# Redesigning an antibody Fv against a putative homing endonuclease

The target was a putative homing endonuclease, or possibly one domain of it, from Candidatus Woesebacteria bacterium RBG_13_36_22.

Target sequence: MKIDRAKVYDKYGGHCAYCGVIITIKQMQVDHLWPLCLSYRLPEVNLNRSENLMPSCRKCNNHKHRMQLEMWRSELALQVTRLRKNTQFDRALRFGQVKITECRIVFYFESVIGV

Starting Fv: VH: QVQLQQSGADLVRPGASVKLSCTASGFTYTNHQIHWVKQRPEQGLEWIGRIFPNSGYKKYAPKFQDKATLTADTSSNTAYLQLSSLTSEDTAVYYCGRMLEDDSWGQGTTLTVSS VL: DIVMTQSQKLMSTSVGDRVSITCKASQIIDYSLAWYQQKPGQSPKPLIYLADDRYTGVPDRFTGSGSGTDFTLTINNVQSDDLADYFCLQYDDDVYTFGAGTKLELK

Co-folded model of the target and the binder:
């Protein structure tokens, strides 16, 4: 089945759907918002439909893998907690070289469509 | 029903600048890329570039990099094509469109550059 | 830039005939090719995308074929309403390019 890469790319104006970085159509990875490995649970749904296809940079695509979106959001939310266990990062925090901002993880595509 | 309404015909002198408009109706256009295409008499179609109104991100064909400026005003659902340092080579019909989508082109604006 | 070549600028035909309009890319674009129809005084209308998929409402007498570099738009059973210019468009790259167009006229 052919995937219309230009249509996927255009969904968010050449931005990665997740982190918002500008990508070229050649750099773009096509990500399935609802992973294909769940097709056995959704036999009547074509998971290759454009509604399920997201433009992604390679870094976001690699980190998300086949995670469902909310699982990945949870993983991203834990990153600072994991960094604080690093001695160098902790020292940077204590000496005021780094400030932590508490925020909900919001993907670029969520900000484009509004709340 | 999505519609793109373009500004009316314009007659301008060489060396001037002009700003052509393309107003979307029937949808919120901030989530759509707007493309611009030039058609000189007897010369066929040339892709100028595109803009993503939500972010202001734009891409130009190399030929138009120094001739065209794409902008957008999200509050008025309007995209703009500005052409600078006009010459007779800029006499053409200019289309805006969402390209590769059904029924997605404006009616065209005729620009005449004449001394 | 990817150059799209339509070698036939003008083609004359008769109602009921079969016509093939060709388009050649200067490099491999796989199947990222569209065909547009433009009638006098009108905006271009998309006919075919992904080399061989018809847009909704396009009659099935319009058929796209090809991949890679060599592409063809075939019009079977040409009608008088098919008198128009036909353009190919590549969209495999961030910079899109059109072919120069082929004018189809009736004898």
């Amino acid at each position: 089945m052919k995937i219309d890469r230009a249509k996927v790319y255009d969904k968010y104006g050449g931005h990665c759907a997740y982190c918002g970085v500008i990508i070229t159509i050649k750099q773009m990875q096509v990500d399935h918002l609802w992973p294909l490995c769940l097709s056995y649970r959704l036999p009547e749904v074509n998971l290759n439909r454009s509604e399920n296809l997201m433009p992604s940079c390679r870094k976001c695509n690699n980190h998300k893998h086949r995670m469902q979106l909310e699982m990945w959001r949870s993983e991203l939310a834990l990153q600072v907690t994991r960094l604080r266990k690093n001695t160098q990062f902790d020292r940077a925090l204590r000496f005021g070289q780094v400030k932590i901002t508490e925020c909900r993880i919001v993907f670029y595509f969520e900000s484009v469509i509004g709340v | 029903q999505v519609q793109l309404q373009q500004s009316g015909a314009d007659l301008v002198r060489p060396g001037a600048s002009v700003k052509l408009s393309c107003t979307a109706s029937g949808f919120t256009y901030t989530n759509h890329q707007i493309h611009w295409v030039k058609q000189r008499p007897e010369q066929g179609l040339e892709w100028i570039g595109r803009i993503f109104p939500n972010s202001g991100y734009k891409k130009y064909a190399p030929k138009f990099q120094d001739k065209a400026t794409l902008t957008a005003d999200t509050s008025s659902n309007t995209a703009y094509l500005q052409l600078s340092s006009l010459t007779s080579e800029d006499t053409a019909v200019y289309y805006c469109g969402r390209m590769l989508e059904d029924d997605s082109w404006g009616q065209g604006t005729t620009l005449t550059v004449s001394s | 830039d990817i150059v799209m070549t339509q070698s036939q600028k003008l083609m004359s035909t008769s109602v009921g005939d079969r016509v093939s309009i060709t388009c050649k890319a200067s490099q491999i674009i796989d199947y990222s090719l569209a065909w547009y129809q433009q009638k006098p005084g009108q905006s271009p209308k998309p006919l075919i995308y992904l080399a061989d998929d018809r847009y909704t409402g396009v009659p099935d007498r319009f058929t796209g074929s090809g991949s890679g570099t060599d592409f063809t738009l075939t019009i079977n059973n040409v009608q008088s309403d098919d008198l128009a210019d036909y353009f190919c468009l590549q969209y495999d790259d961030d910079v899109y390019t059109f072919g120069a167009g082929t004018k189809l006229e009736l004898k």

All structures and binding outcomes were computed, and none was measured. Numbering is sequential along each chain. Binder residues are marked HC (heavy chain) or LC (light chain), and all others belong to the target.

In the starting model, HC Q33 hydrogen-bonded to target D10 and touched G13. In CDR-H2, HC F52 covered target Y12, G13 and H15, HC S55 hydrogen-bonded to H15, and HC Y57 rested on I22. LC D52 and LC D53 formed salt bridges with target K2, and LC D92 with K26.

## 1. HC Q33→L

This CDR-H1 substitution was computed to be favorable and became the baseline. Glutamine had hydrogen-bonded to target D10. Leucine bonded to D10 through its backbone and packed against Y9, D10 and G13. The broader packing probably outweighed a lost contact between HC N54 and target V112.

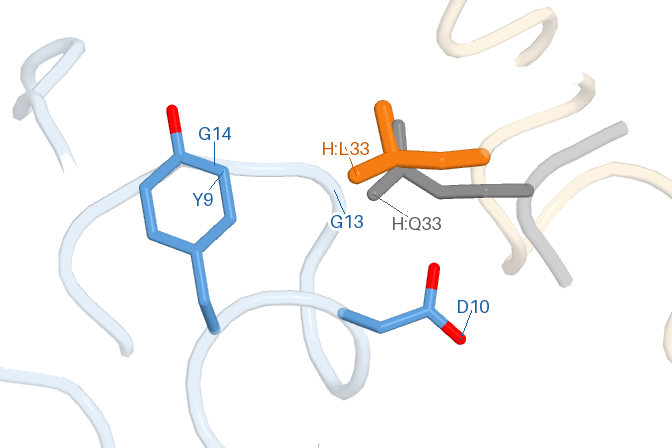
HC Q33→L, with the old side chain gray, the new one orange, and target Y9, D10, G13 and G14 blue. Here and below, any dashes link polar atoms that lie close in one sampled model; the discussion ignores those that don't recur across predictions.

## 2. HC L33→F / HC E101→S

The pair was computed to be favorable, and both were carried forward. Phenylalanine covered the same target residues as leucine, without the backbone hydrogen bond. In CDR-H3, glutamate had held a negative charge near target D10, whereas serine lay against K7. Relief of that repulsion plausibly helped, but neither substitution was tested alone.

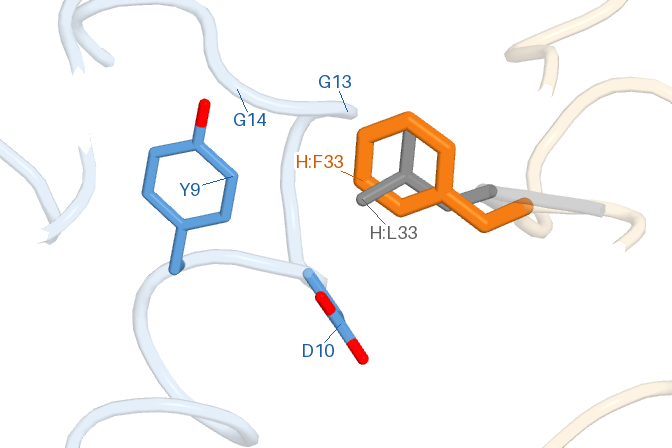
HC L33→F beside target Y9, D10, G13 and G14.

## 3. HC N31→K

The computed effect was neutral, leaving the baseline unchanged. In CDR-H1, asparagine had grazed target V112 and I113. The longer lysine made fuller contact with both, apparently to little benefit.

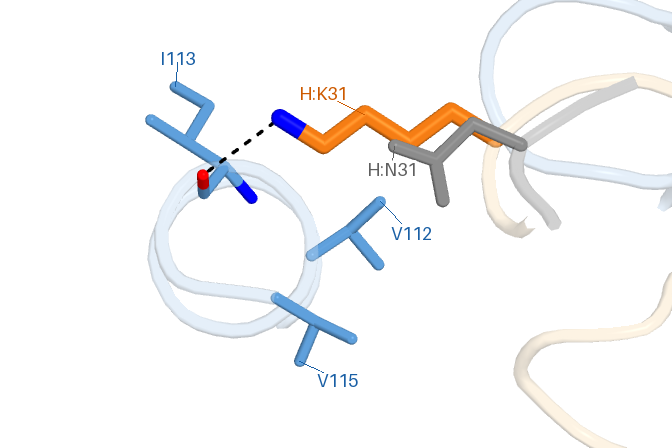
HC N31→K near target V112, I113 and V115.

## 4. HC S55→V / HC Y57→T

This CDR-H2 mutant was computed to be unfavorable. Valine touched target H15 but lacked the hydroxyl to hydrogen-bond with it. Threonine exchanged tyrosine's packing against H15 and I22 for a bond to the G13 backbone, which seemingly did not cover the losses.

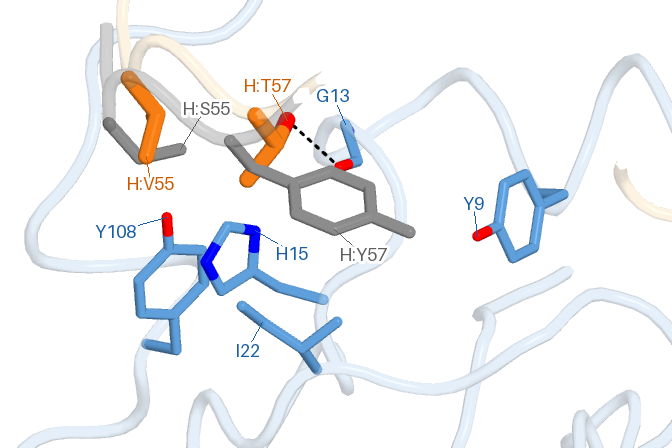
HC S55→V / HC Y57→T with target G13, H15 and I22.

## 5. HC S55→L

On its own, leucine was computed to be strongly unfavorable. It replaced the hydrogen bond to target H15 with nonpolar contacts to Y12 and H15. HC F52 lost contact with Y12, although HC Y57 gained a bond to Y9. Both the missing hydroxyl and crowding may have contributed.

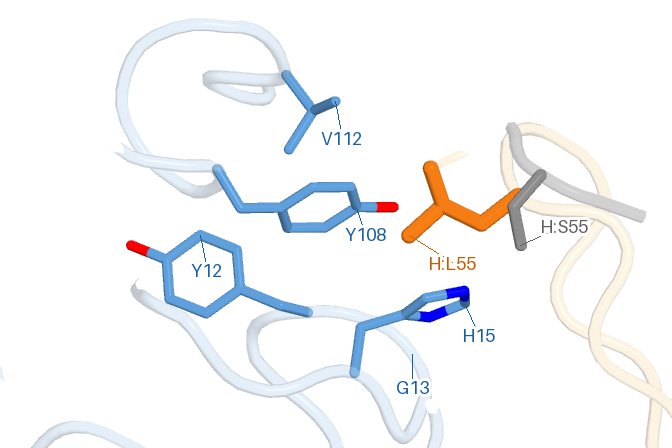
HC S55→L beside target Y12, G13 and H15.

## 6. HC F52→L / LC Y31→F

Together these were computed to be strongly unfavorable. HC F52 had packed against target Y12 and G13, and LC Y31, in CDR-L1, against K2. The mutant could not be placed reliably, so the contacts did not reveal whether the lost ring or the lost hydroxyl mattered more.

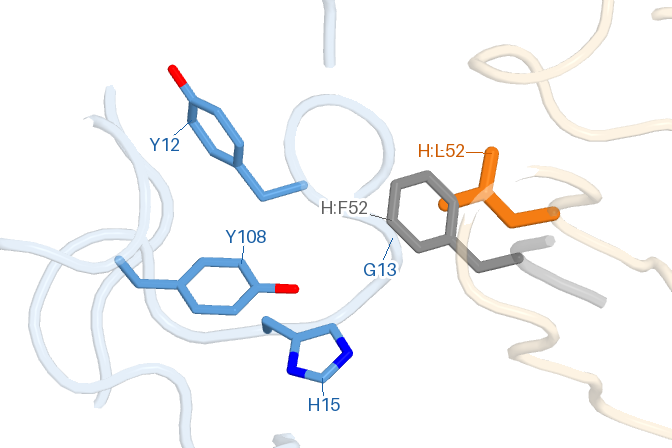
HC F52→L with target Y12, G13, H15 and Y108.

## 7. LC Q27→D

Adding this negative charge to CDR-L1 was computed to be neutral, and it was not kept. Neither side chain made a persistent contact with the target.

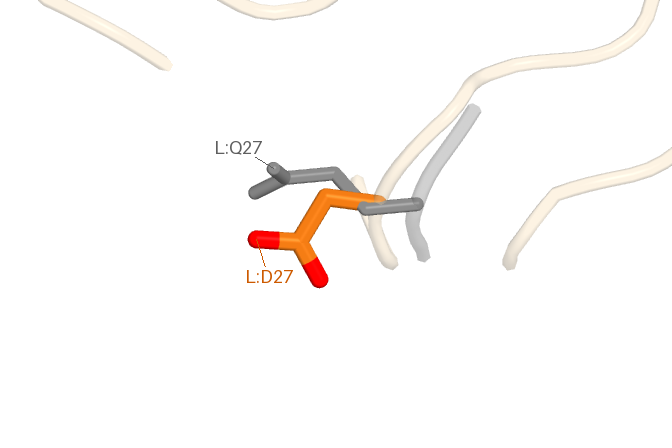
LC Q27→D, with no target residue close enough to draw.

## 8. HC S55→Q / LC D94→S

The computed outcome was strongly unfavorable, with no dependable binding pose. In the baseline, HC S55 bonded to target H15, while LC D94, in CDR-L3, touched T24 and bonded to the I25 backbone. Disturbing both polar anchors may have been too costly.

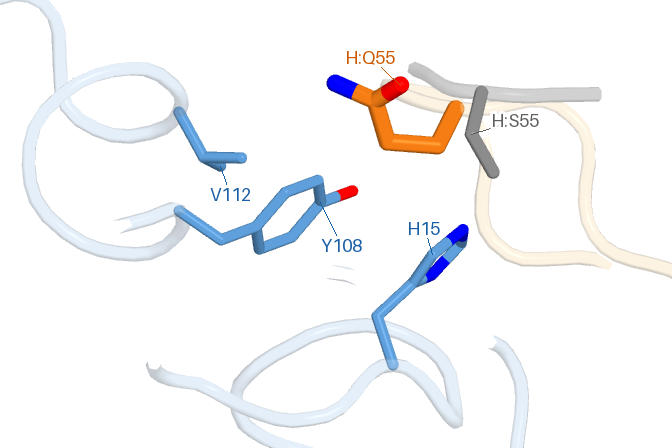
HC S55→Q near target H15, Y108 and V112.

## 9. HC Y57→N / HC S101→N

This pair was computed to be neutral, so the baseline stood. HC N57 gave up tyrosine's contact with target H15, kept I22 and hydrogen-bonded to the G13 backbone. HC N101 touched K7 as serine had. Nearby, HC R50 gained a bond to Y9, and HC F52 and HC S55 settled against H15. Gains and losses appeared to cancel.

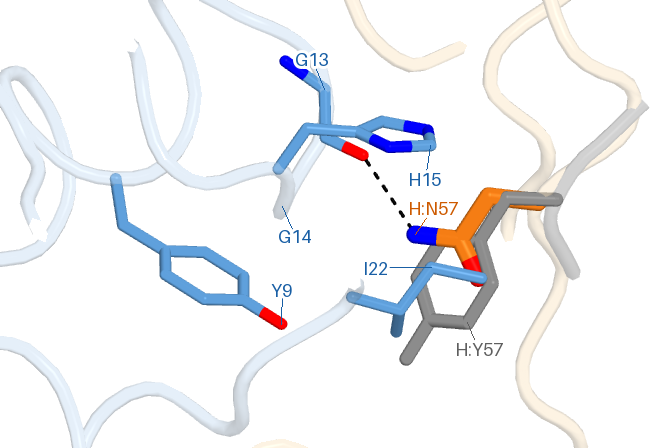
HC Y57→N beside target G13, H15 and I22.

## 10. HC S55→Y / LC D94→H

These substitutions were computed to be highly unfavorable. Bulky rings replaced the short side chains that had bonded to target H15 and the I25 backbone. They may have fitted poorly, but the pose was too uncertain to tell.

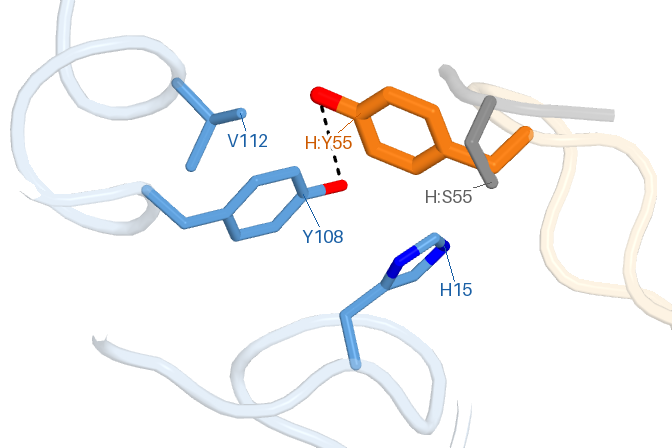
HC S55→Y with target H15, Y108 and V112.

## 11. LC Y49→G

Removing this framework side chain was computed to make little difference, and tyrosine was retained. Its glancing contact with target D4 disappeared, as did the salt bridge from LC D53 to K2, while HC F52 gained contact with H15. That bridge seemed dispensable here.

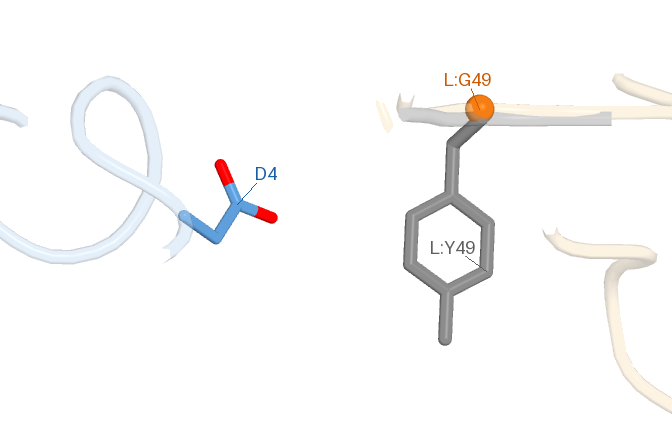
LC Y49→G near target D4.

## 12. HC R50→I / HC F52→L

Computation rated this CDR-H2 pair strongly unfavorable. Arginine had lain against target Y9, and phenylalanine against Y12 and G13. With two shorter aliphatic side chains, no reliable pose emerged, leaving the cause unresolved.

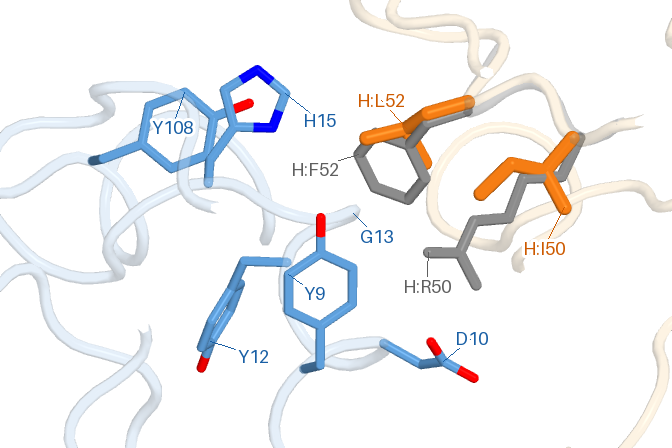
HC R50→I / HC F52→L laid onto the earlier design's pose, with target Y9, Y12 and G13.

## 13. HC F52→P / LC Y31→D

The mutant was computed to be strongly unfavorable. Proline lost target Y12 and only brushed G13, while aspartate scarcely reached K2 despite its complementary charge. The Fv shifted, breaking the LC D53 bridge to K2 and the LC D94 bond to I25. New contacts from HC H32 and HC F33 to target D10 apparently could not compensate.

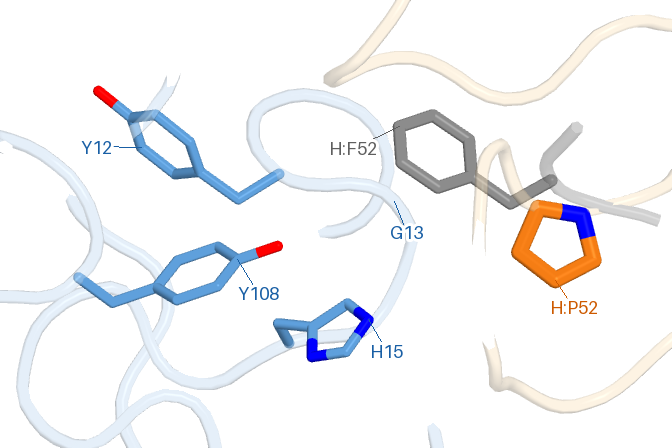
HC F52→P beside target Y12, G13, H15 and Y108.

## 14. HC F52→N / HC Y57→N

The two asparagines were computed to be favorable and entered the baseline. Where phenylalanine had only packed, HC N52 hydrogen-bonded to the backbone of target Y12 and G13. HC N57 lost tyrosine's H15 contact but bonded to the G13 backbone and still touched I22. In CDR-H1, HC N31 gained a backbone-to-backbone bond with G13, and HC H32 bonded to the backbone and side chain of D10.

Glycine leaves its backbone accessible, which probably suited the short amides. HC Y57→N had also appeared in neutral mutant 9, suggesting that HC N52 or the combination mattered, though neither was isolated.

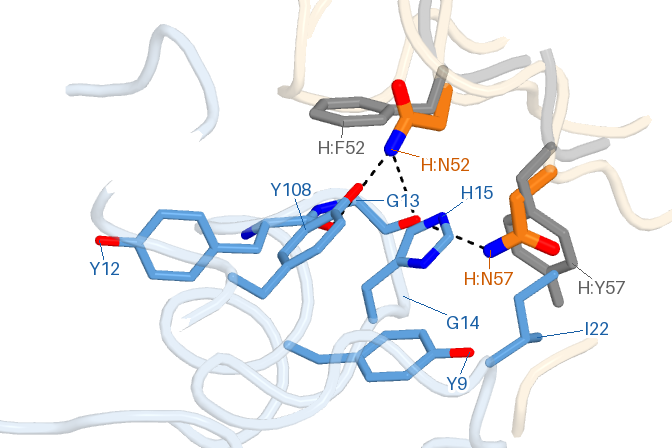
HC F52→N / HC Y57→N with target Y12, G13, H15 and I22.

## 15. HC S55→N / LC D92→N

Against the new baseline, this pair was computed to be strongly unfavorable. It enlarged the side chain bonded to target H15 and removed the CDR-L3 charge paired with K26. No trustworthy pose resulted, and either substitution could have been responsible.

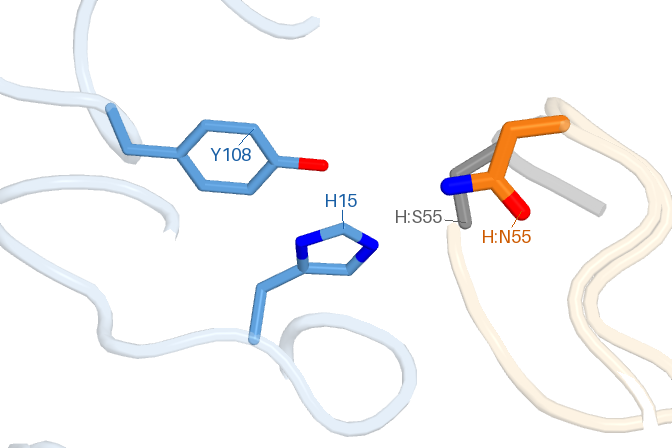
HC S55→N near target H15 and Y108.

## 16. HC N52→E

Glutamate was computed to be unfavorable here. It still touched target G13 but lost the bonds to the Y12 and G13 backbone, perhaps because it is longer and its carboxylate cannot donate hydrogen bonds. HC S55 also lost its packing against H15, while HC N31 gained a bond to the K11 backbone.

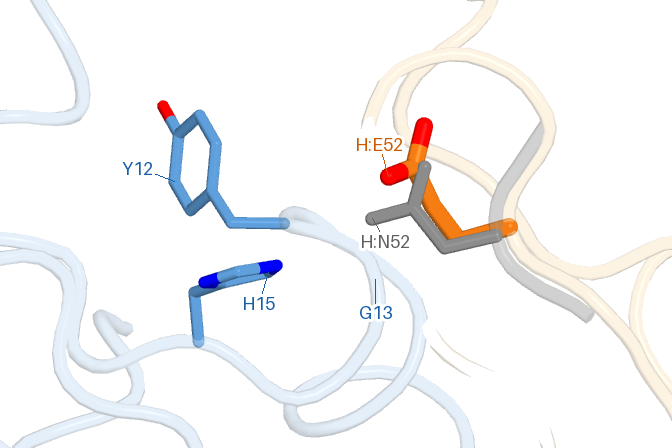
HC N52→E beside target Y12, G13 and H15.

## 17. LC Y49→F

Deleting the hydroxyl was computed to be unfavorable. Both rings only skimmed target D4, and glycine had been tolerated on the earlier baseline, so the contacts offered no explanation.

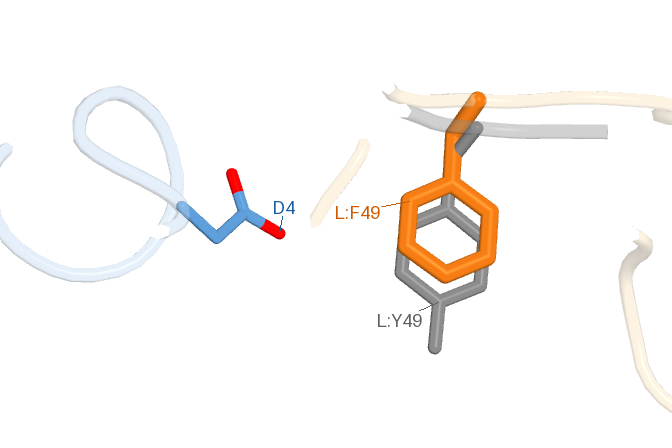
LC Y49→F near target D4.

## 18. HC N57→D / HC R98→S

The computed effect was unfavorable. Aspartate stayed against target I22 but lost the G13 backbone bond, consistent with losing the amide donor. In CDR-H3, serine removed a positive charge that had marginally contacted D10. Their separate costs were unknown.

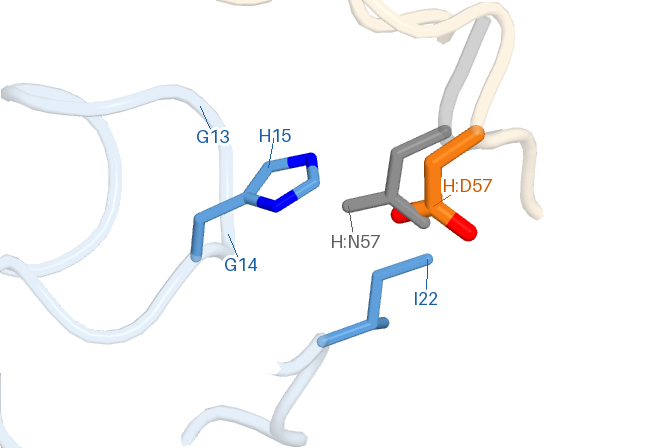
HC N57→D with target G13, G14, H15 and I22.

## The final design and what the target wants

Mutant 14 was the best design, with predicted binding far more favorable than at the start. It carried HC Q33→F / HC F52→N / HC Y57→N / HC E101→S.

Final Fv: VH: QVQLQQSGADLVRPGASVKLSCTASGFTYTNHFIHWVKQRPEQGLEWIGRINPNSGNKKYAPKFQDKATLTADTSSNTAYLQLSSLTSEDTAVYYCGRMLSDDSWGQGTTLTVSS VL: DIVMTQSQKLMSTSVGDRVSITCKASQIIDYSLAWYQQKPGQSPKPLIYLADDRYTGVPDRFTGSGSGTDFTLTINNVQSDDLADYFCLQYDDDVYTFGAGTKLELK

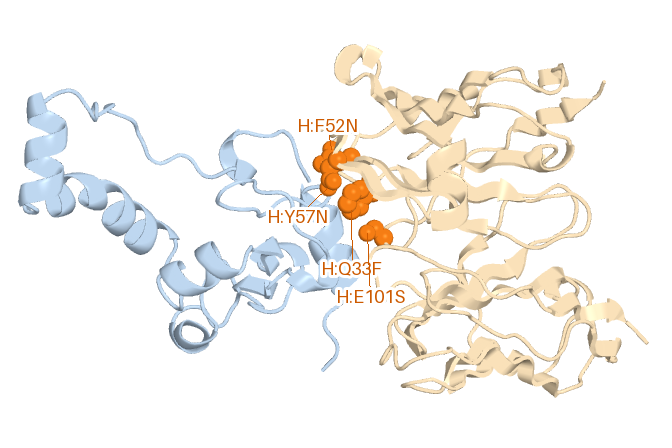
The final complex, with the target pale blue, the binder pale orange, and side chains that differ from the start as orange spheres.

The predictions favor a heavy chain centered on the target stretch from Y9 to H15. They support a hydrophobic side chain at HC 33 over Y9, D10 and G13, short neutral amides at HC 52 and HC 57 for the backbone around G13, and a small serine at HC 55 for H15. An uncharged residue at HC 101 probably suits the nearby D10.

On the light chain, they favor keeping LC Y31 against target K2, LC D92 paired with K26, and LC D94 bonded to the I25 backbone, although these were only changed alongside heavy-chain substitutions. They argue against enlarging HC 55, replacing the CDR-H2 amides at HC 52 or HC 57 with acids, and placing phenylalanine at LC 49.